Tuning a minibinder against a putative pre-16S rRNA nuclease

The target is a putative pre-16S rRNA nuclease from bacteria, possibly one domain of it. Its site combines aromatic and aliphatic residues on beta strands with neighbouring loops and helices that carry several acidic side chains.

Target sequence: MSYFVIEPKDYNLRFMRKTAKLEYYLGLDYGRSKVGLAVADSETKIAFAHKTIYNNKNFIETLRGIVKEEQIDRIIIGKLNYAGENKKAFEAEEIGETLEKELGIAVEYQEEMFSTKMAENNLKERGAKKIKKLDNQEAARIILQSWLDKSEK

Starting binder, a helical design of 65 residues: MTKKEFRQRAMWLLFRAMHQIGRISKVMIDDGVLDEEVLEFLAMVKEELKEMLLELAKEEAEENQ

Computed backbone of the complex, before any changes:
Amino acid sequence: MSYFVIEPKDYNLRFMRKTAKLEYYLGLDYGRSKVGLAVADSETKIAFAHKTIYNNKNFIETLRGIVKEEQIDRIIIGKLNYAGENKKAFEAEEIGETLEKELGIAVEYQEEMFSTKMAENNLKERGAKKIKKLDNQEAARIILQSWLDKSEK
Amino acid sequence: MTKKEFRQRAMWLLFRAMHQIGRISKVMIDDGVLDEEVLEFLAMVKEELKEMLLELAKEEAEENQ
Repeated sequence: MSYFVIEPKDYNLRFMRKTAKLEYYLGLDYGRSKVGLAVADSETKIAFAHKTIYNNKNFIETLRGIVKEEQIDRIIIGKLNYAGENKKAFEAEEIGETLEKELGIAVEYQEEMFSTKMAENNLKERGAKKIKKLDNQEAARIILQSWLDKSEK
Repeated sequence: MTKKEFRQRAMWLLFRAMHQIGRISKVMIDDGVLDEEVLEFLAMVKEELKEMLLELAKEEAEENQ
């Protein structure tokens, strides 16, 4: 007696159309003194450097305003993943948990294949006076774009 | 301003415009001001801006190769 008819389903095409929804993303390059910010959307999947803000006592409230203004649905935080950088990885996870609690927003982590610190050192050696702001924002853009490229499904 | 810098600035401005259109549309819908003609027009403009942005991104990708 035949009971089951299991038909294959094309989840790839239907799933992509079913989940095609406009979302906005915020990338963070979290540093002790300054935090770089980048923004992107789920339709174009192109990340843009946005702002650099100070990591001070008002940081959470400053970020809350930005998240609301930019209508951010998800925060992506850069996390270093090799020796000598474990301290920075723990700090990223700690701030991510705080942001999730305080802002009520989904947080994900993007492992940085290239150290943001190494990029800063290279730019400093070239003597650019605007490096600090561009470094932080550009690092955030690279983090966010890497996440977008990996999450393209 | 270099050609690359100009293109990146244009892409940013297109992204900002698209984002603002989305905010306007959301306010209209949330407040119950559902003027379908205006919402459709905003969607059309947003789509045109998206196409321009994607064309610039394609040019940037080709230049970097």

At the start, binder Met11, Trp12 and Phe15, on the first helix, gather around target Phe48, while binder Arg16 and His19 meet target Glu70. The second helix lies against the loop holding target Glu43 and Thr44.

All structures, and all verdicts on binding, are computed rather than measured. Each candidate alters the binder of the reference, the best design so far, and is compared with it.

Isoleucine goes in place of Met11, which rests on target Ile46 and Phe48, and histidine in place of Lys50, which grazes target Glu43 and Thr44. Quick check: gain, loss or wash?

Prediction: A large loss. The binder cannot be placed with confidence, so no contacts show which change is responsible.

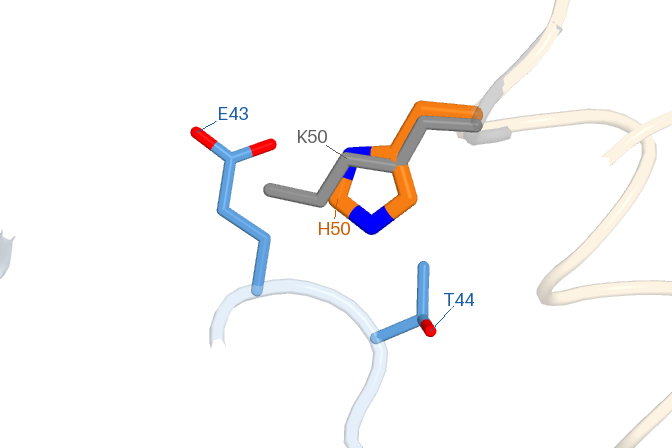
Histidine in place of Lys50, overlaid on the earlier pose, with the old side chain gray, the new one orange, and target Glu43 and Thr44 blue. Here and below, any dashes link polar atoms that lie close in one sampled model; the text goes by what most predictions agree on, which may be fewer bonds.

Valine goes in place of Gly22, which has no steady partner, and histidine in place of Lys46, which forms a salt bridge with target Glu43. Could you say whether this is likely to hurt the interaction?

Prediction: No, it should help, and this candidate becomes the reference. Binder Val22 meets target Leu22, binder His46 meets target Phe15, and binder Lys50 takes over the salt bridge. Together the changes plausibly add packing without sacrificing the charge pair.

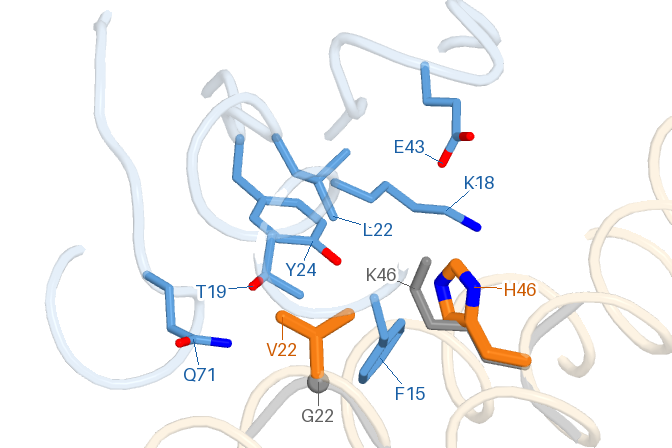
Valine in place of Gly22 and histidine in place of Lys46 near target Phe15, Leu22 and Glu43, with the old binder overlaid on the new pose.

Isoleucine goes in place of Phe41, which makes no lasting contact, and tryptophan in place of Glu47, which brushes target Lys18. Is this likely to harm binding?

Prediction: No, likely neutral, so the reference stays. Neither new residue holds a contact, and hydrophobic bulk probably offers little without a surface to cover.

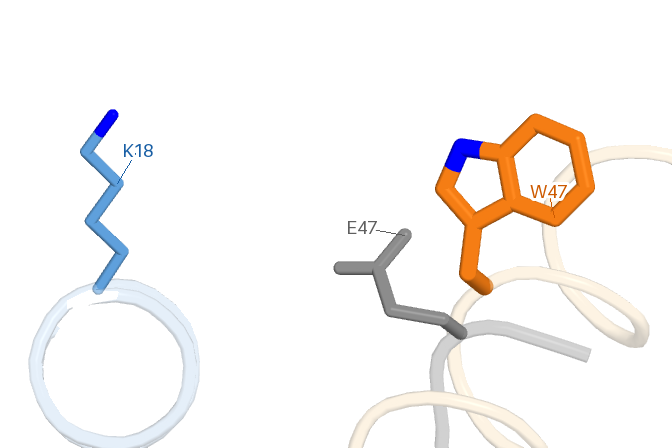
Tryptophan in place of Glu47, with target Lys18.

Lysine goes in place of Phe15, which sits against target Tyr24, Val39, Ala40, Asp41 and Phe48, and valine in place of Ile21, which skims the target's own Phe15. Is that positive, negative or null for affinity?

Prediction: Negative, most likely. Binder Lys15 retains only target Phe48, suggesting that a flexible, charged chain covers this largely hydrophobic patch less well than a ring.

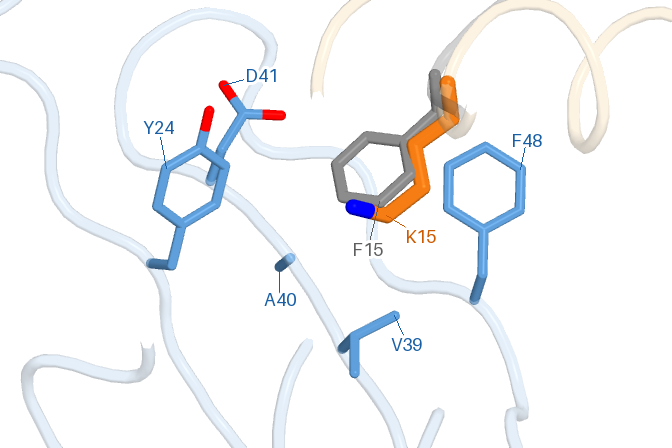
Lysine in place of Phe15, with target Tyr24, Val39, Asp41 and Phe48.

Threonine goes in place of Phe15, on that same patch, and tryptophan in place of Glu47, at the edge of target Lys18. In short, what is the expected effect?

Prediction: Binding is expected to diminish sharply. No reliable pose emerges. The tryptophan was tolerated in an earlier pairing, so suspicion falls on the loss of the ring.

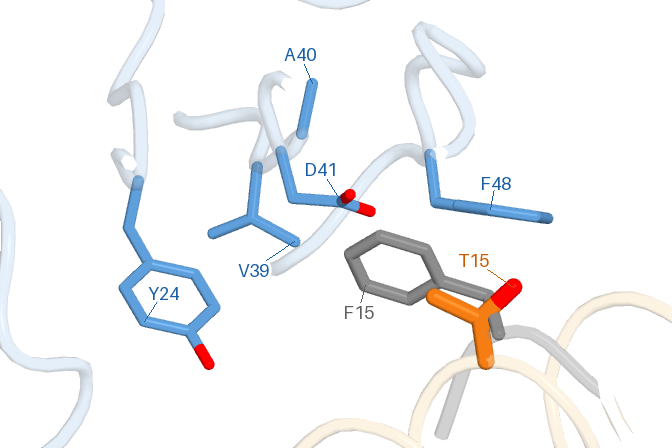
Threonine in place of Phe15, with target Tyr24, Val39, Asp41 and Phe48.

What happens when the binder carries glutamine in place of Arg23, which lies on target Gln71, and histidine in place of Ala43, which lies on target Phe15?

Prediction: Binding probably stays level. Both contacts survive a shift in pose, and hydrogen bonds link the glutamine to the backbone of target Glu69 and the histidine to target Thr19. These may merely replace bonds to water.

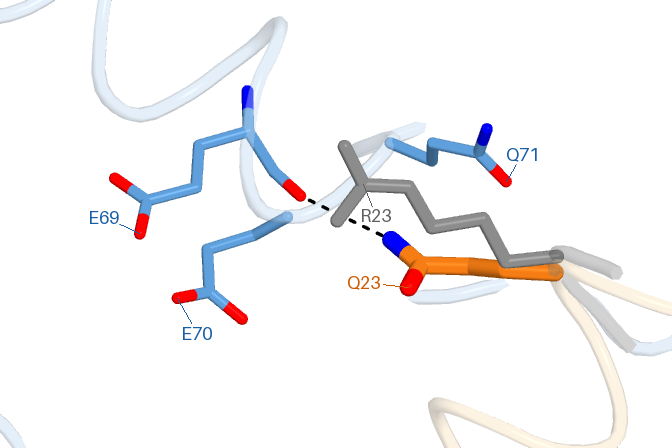
Glutamine in place of Arg23, with target Glu69, Glu70 and Gln71.

Phenylalanine goes in place of Met11, which touches target Phe48, and tryptophan in place of Met44, which touches target Tyr11. Gain, loss or wash?

Prediction: A large loss. The phenylalanine still meets target Phe48, but the tryptophan hardly reaches target Tyr11. Rigid rings may fit less readily than methionine, though the contacts do not explain so large a drop.

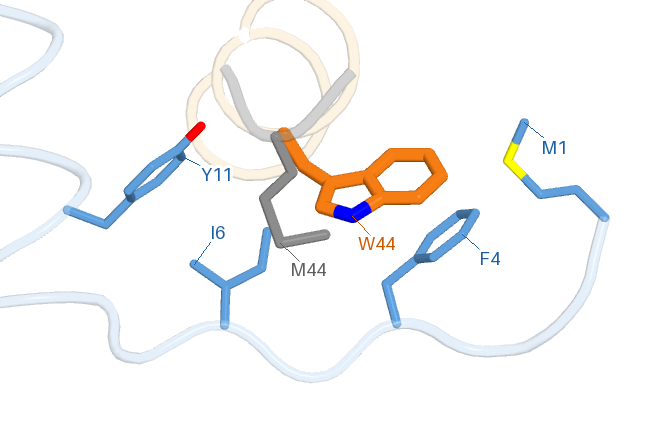
Tryptophan in place of Met44, with target Phe4, Ile6 and Tyr11.

Histidine goes in place of Arg16, salt-bridged to target Glu70, and arginine in place of Lys50, salt-bridged to target Glu43 near the like charge of target Lys18. Would you expect this to hurt the interaction?

Prediction: Yes, it likely hurts a great deal. The arginine keeps the lysine's partners, while the histidine has none. Being shorter and mostly uncharged, it probably cannot replace the bridge to target Glu70, although neither change is tested alone.

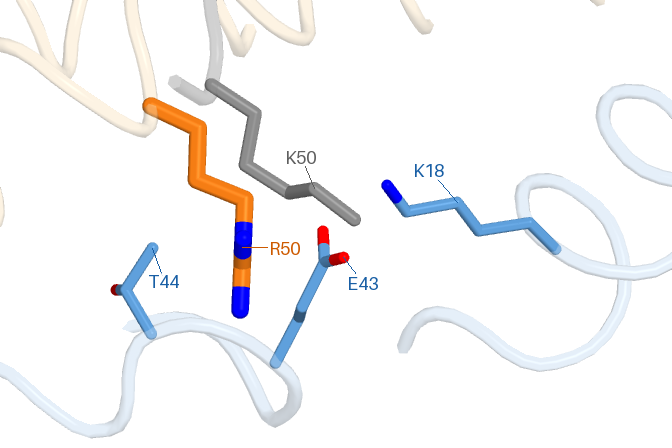
Arginine in place of Lys50, with target Lys18, Glu43 and Thr44.

Leucine goes in place of Phe15, on the target's strand patch, and glycine in place of Lys26, which grazes target Thr19 and Gln71. Is harm to binding likely?

Prediction: Yes, likely severe harm. The binder finds no dependable pose. Leucine lacks a flat aromatic face and glycine tends to loosen helices, so either could contribute.

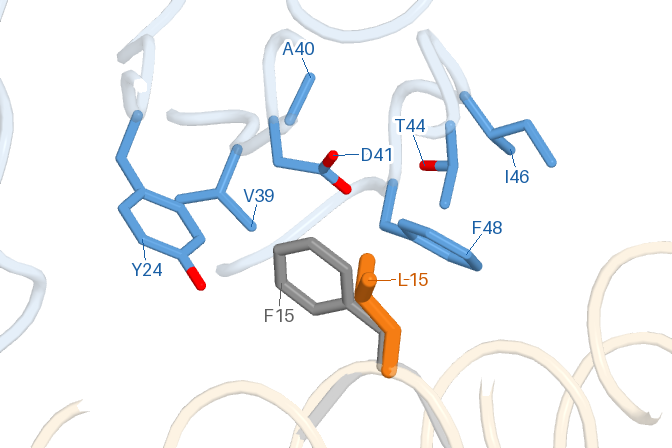
Leucine in place of Phe15, overlaid on the earlier pose, with target Tyr24, Val39 and Phe48.

Leucine goes in place of Val22, which contacts target Leu22, and phenylalanine in place of Leu39, which brushes target Asn12. How does this rate for affinity: positive, negative or null?

Prediction: Negative, most likely. The new leucine reaches target Thr19, Leu22 and Tyr24, but the phenylalanine makes only glancing contact, and binder Ser25 leaves target Phe15. The added bulk may disturb nearby packing.

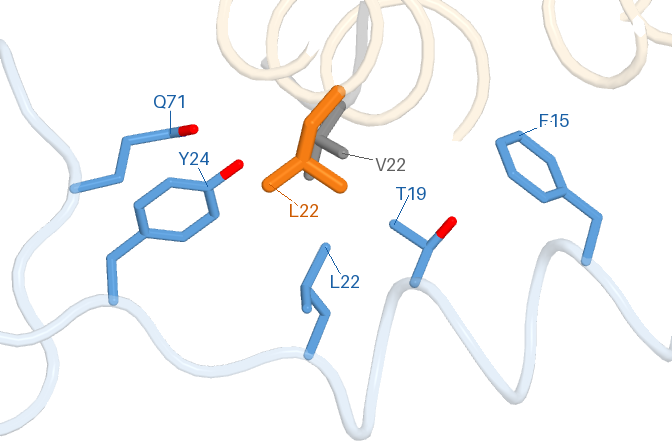
Leucine in place of Val22, with target Thr19, Leu22 and Tyr24.

Aspartate goes in place of Phe15, whose partners include target Asp41 and Phe48, and tyrosine in place of Phe41, which has none. Briefly, what effect is expected?

Prediction: Binding is expected to diminish. The aspartate keeps target Phe48 but gives up the other packing and sits near target Asp41, where the negative charges presumably repel.

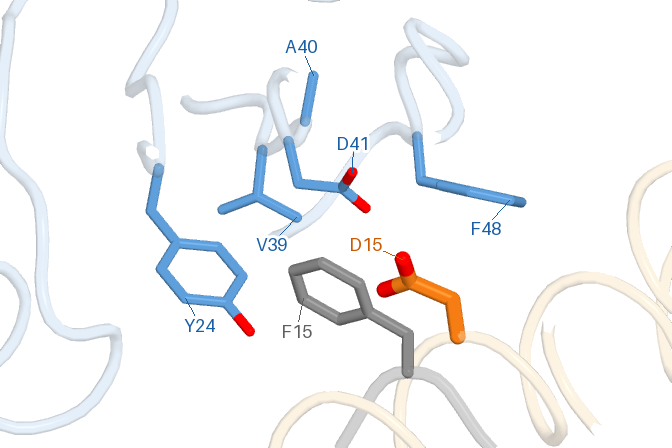
Aspartate in place of Phe15, with target Tyr24, Asp41 and Phe48.

What happens with methionine in place of Glu40, which rests on target Pro8, and arginine in place of His46, which rests on target Phe15?

Prediction: Binding probably stays level. The methionine adds target Tyr11, while the arginine exchanges target Phe15 for target Leu22 and a salt bridge to target Glu43. It looks like an even trade.

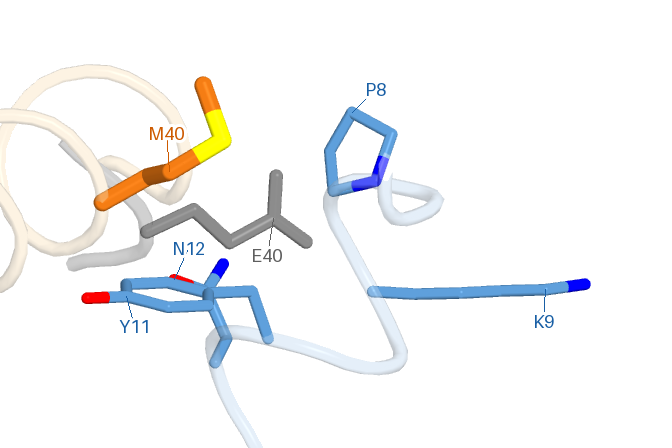
Methionine in place of Glu40, with target Pro8 and Tyr11.

Tyrosine goes in place of His19, which lies against target Tyr24 and Glu70 and bonds to the latter's backbone, and leucine in place of Ala43, on target Phe15. Is it a gain, a loss or a wash?

Prediction: A loss. The tyrosine adds target Gln71 and bonds instead to the backbone of target Glu69. The leucine keeps target Phe15, while binder Ser25 loses it. These contacts give no clear cause.

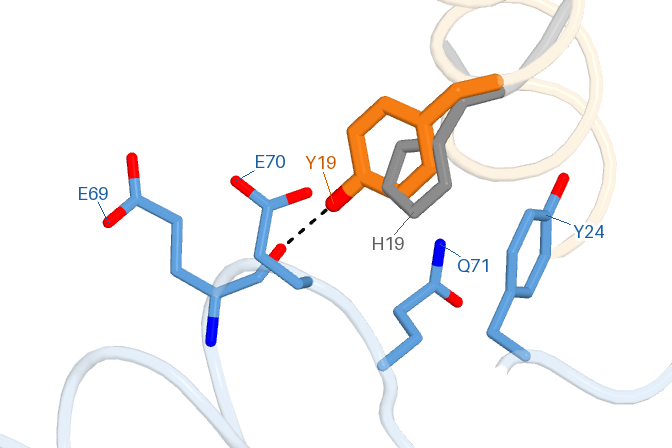
Tyrosine in place of His19, with target Tyr24, Glu69, Glu70 and Gln71.

Glutamine goes in place of Glu40, on target Pro8, and leucine in place of Lys50, which pairs with target Glu43 near target Lys18. Could you tell me whether this is likely to hurt?

Prediction: No, the interaction probably stays the same. The leucine still touches target Glu43, and the glutamine gains a backbone hydrogen bond with target Asn12. That bond and reduced repulsion from target Lys18 may offset the lost salt bridge.

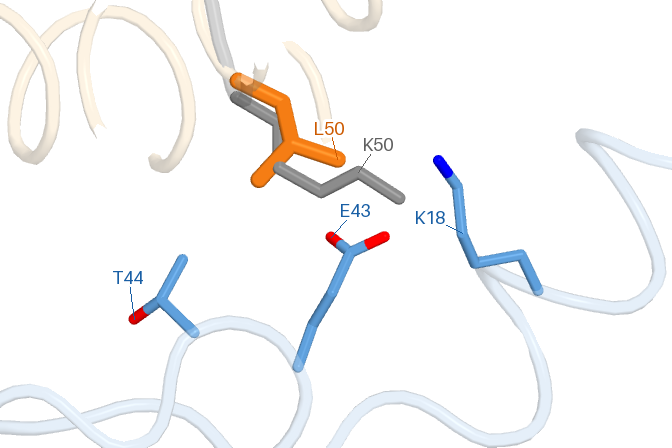
Leucine in place of Lys50, with target Lys18, Glu43 and Thr44.

Tryptophan goes in place of Phe15, which covers target Tyr24, Val39, Ala40, Asp41 and Phe48, and alanine in place of Asp30, which has no steady partner. Is this likely to be harmful?

Prediction: No, likely beneficial, and both changes join the reference. The tryptophan covers the same patch and hydrogen-bonds to target Asp41, while binder Val22 gains target Thr19 and Tyr24. An indole, with its broad face and NH donor, plausibly suits a hydrophobic patch bordered by an acid. Helix-friendly alanine may also contribute.

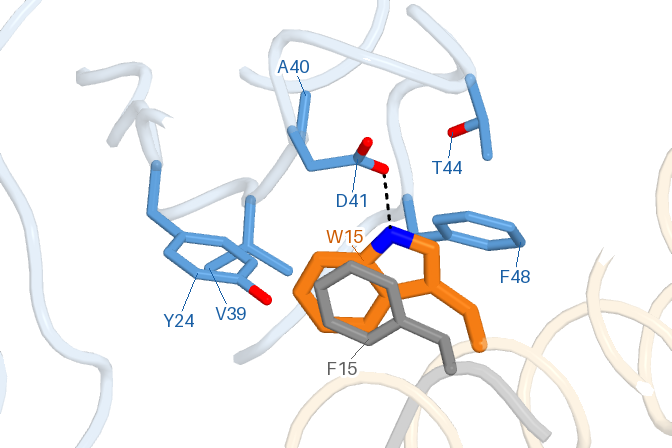
Tryptophan in place of Phe15, with target Tyr24, Val39, Ala40, Asp41 and Phe48.

Lysine goes in place of Arg23, on target Gln71, and aspartate in place of Glu40, on target Pro8. Positive, negative or null for affinity?

Prediction: Null, most likely. The lysine adds a salt bridge and a backbone hydrogen bond to target Glu69, and the aspartate trades target Pro8 for a bond to target Asn12. The cost of shedding water may cancel these polar gains.

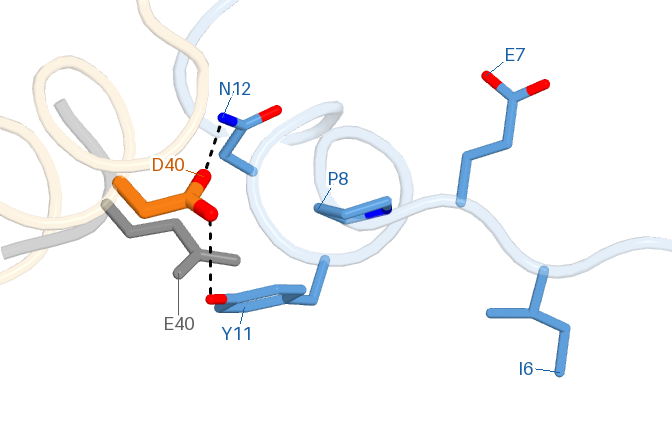
Aspartate in place of Glu40, with target Pro8, Tyr11 and Asn12.

Phenylalanine goes in place of His19, which engages target Tyr24 and Glu70, and leucine in place of Ile21, which skims target Phe15. What should this do to binding?

Prediction: It is expected to have little effect. The leucine holds no contact. The phenylalanine keeps the packing and adds target Gln71, suggesting that histidine's hydrogen bond is replaceable.

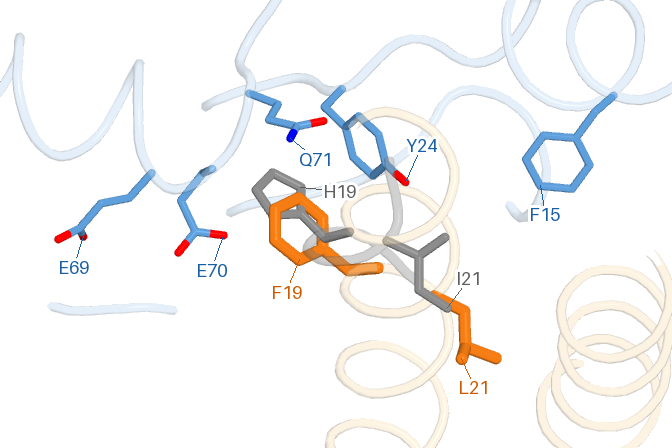
Phenylalanine in place of His19 and leucine in place of Ile21, with target Phe15, Tyr24 and Glu70.

What becomes of binding with isoleucine in place of Glu36, which grazes target Pro8, Lys9 and Asn12, and aspartate in place of Glu40, on target Pro8?

Prediction: It probably stays level. The isoleucine settles against target Lys9, while the aspartate only brushes target Tyr11 and Asn12. This part of the interface seems permissive.

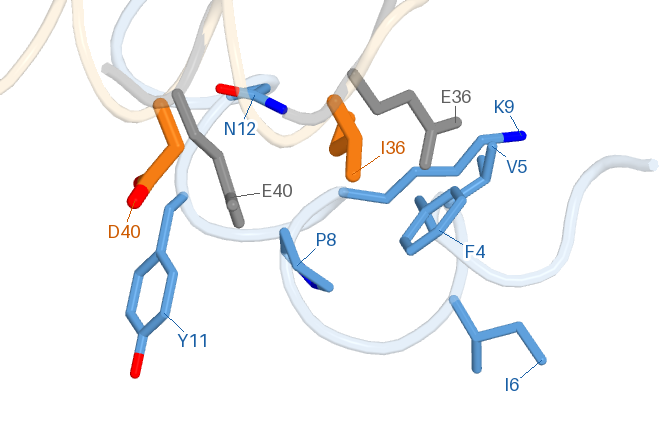
Isoleucine in place of Glu36 and aspartate in place of Glu40, with target Pro8, Lys9, Tyr11 and Asn12.

Glycine goes in place of Ser25, which contacts target Phe15, and arginine in place of Leu54, which skims target Thr44 and Ile46. Quick check: gain, loss or wash?

Prediction: A wash. The glycine hardly reaches target Phe15, but binder Ile29 now does, and the arginine bonds to the backbone of target Glu43. Lost packing on target Tyr11 may balance these gains.

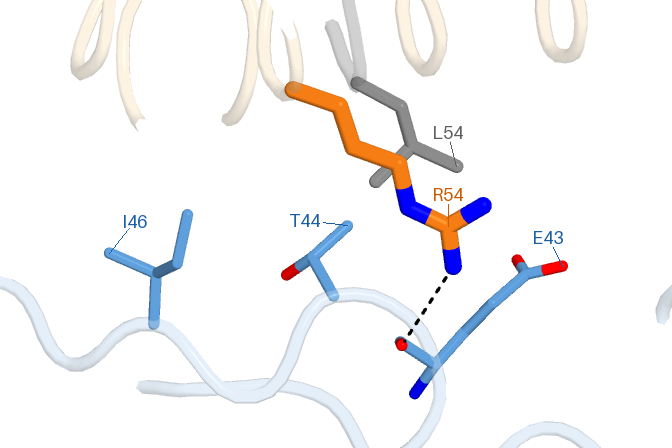
Arginine in place of Leu54, with target Glu43, Thr44 and Ile46.

The best design overall carries tryptophan in place of Phe15, valine in place of Gly22, alanine in place of Asp30 and histidine in place of Lys46. It is predicted to bind far better than the start, with a confidently modelled interface.

Final sequence: MTKKEFRQRAMWLLWRAMHQIVRISKVMIADGVLDEEVLEFLAMVHEELKEMLLELAKEEAEENQ

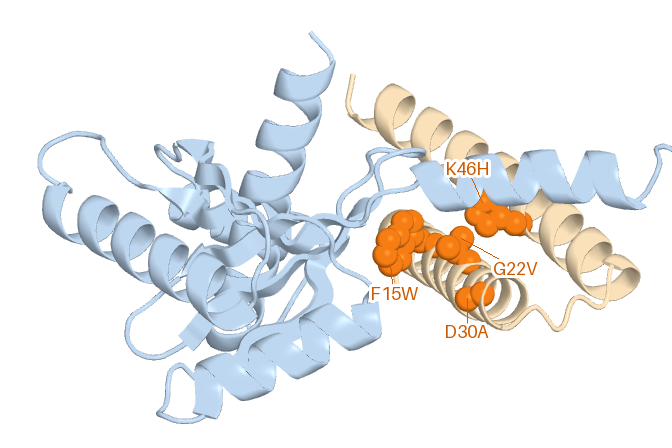
The whole final complex, with the target pale blue, the binder pale orange and side chains that differ from the start as orange spheres.

Against this target, the predictions favor a large aromatic residue at binder position 15, preferably tryptophan, covering the strand patch and bonding to target Asp41. Around it they favor keeping binder Met11 and Trp12 on target Phe48, binder Arg16 paired with target Glu70, and histidine or phenylalanine at binder position 19. They also favor a compact valine at binder position 22, introduced alongside histidine at 46, and keeping binder Met44 on target Tyr11. Because changes came in pairs, each preference is an inference.

Binder positions 23, 36, 40 and 54 appear tolerant, and extra polar bonds there bring no predicted gain. The predictions argue against non-aromatic residues at binder position 15, against giving up the salt bridge at 16, and against paired increases in bulk at 11 and 44, 22 and 39, or 19 and 43.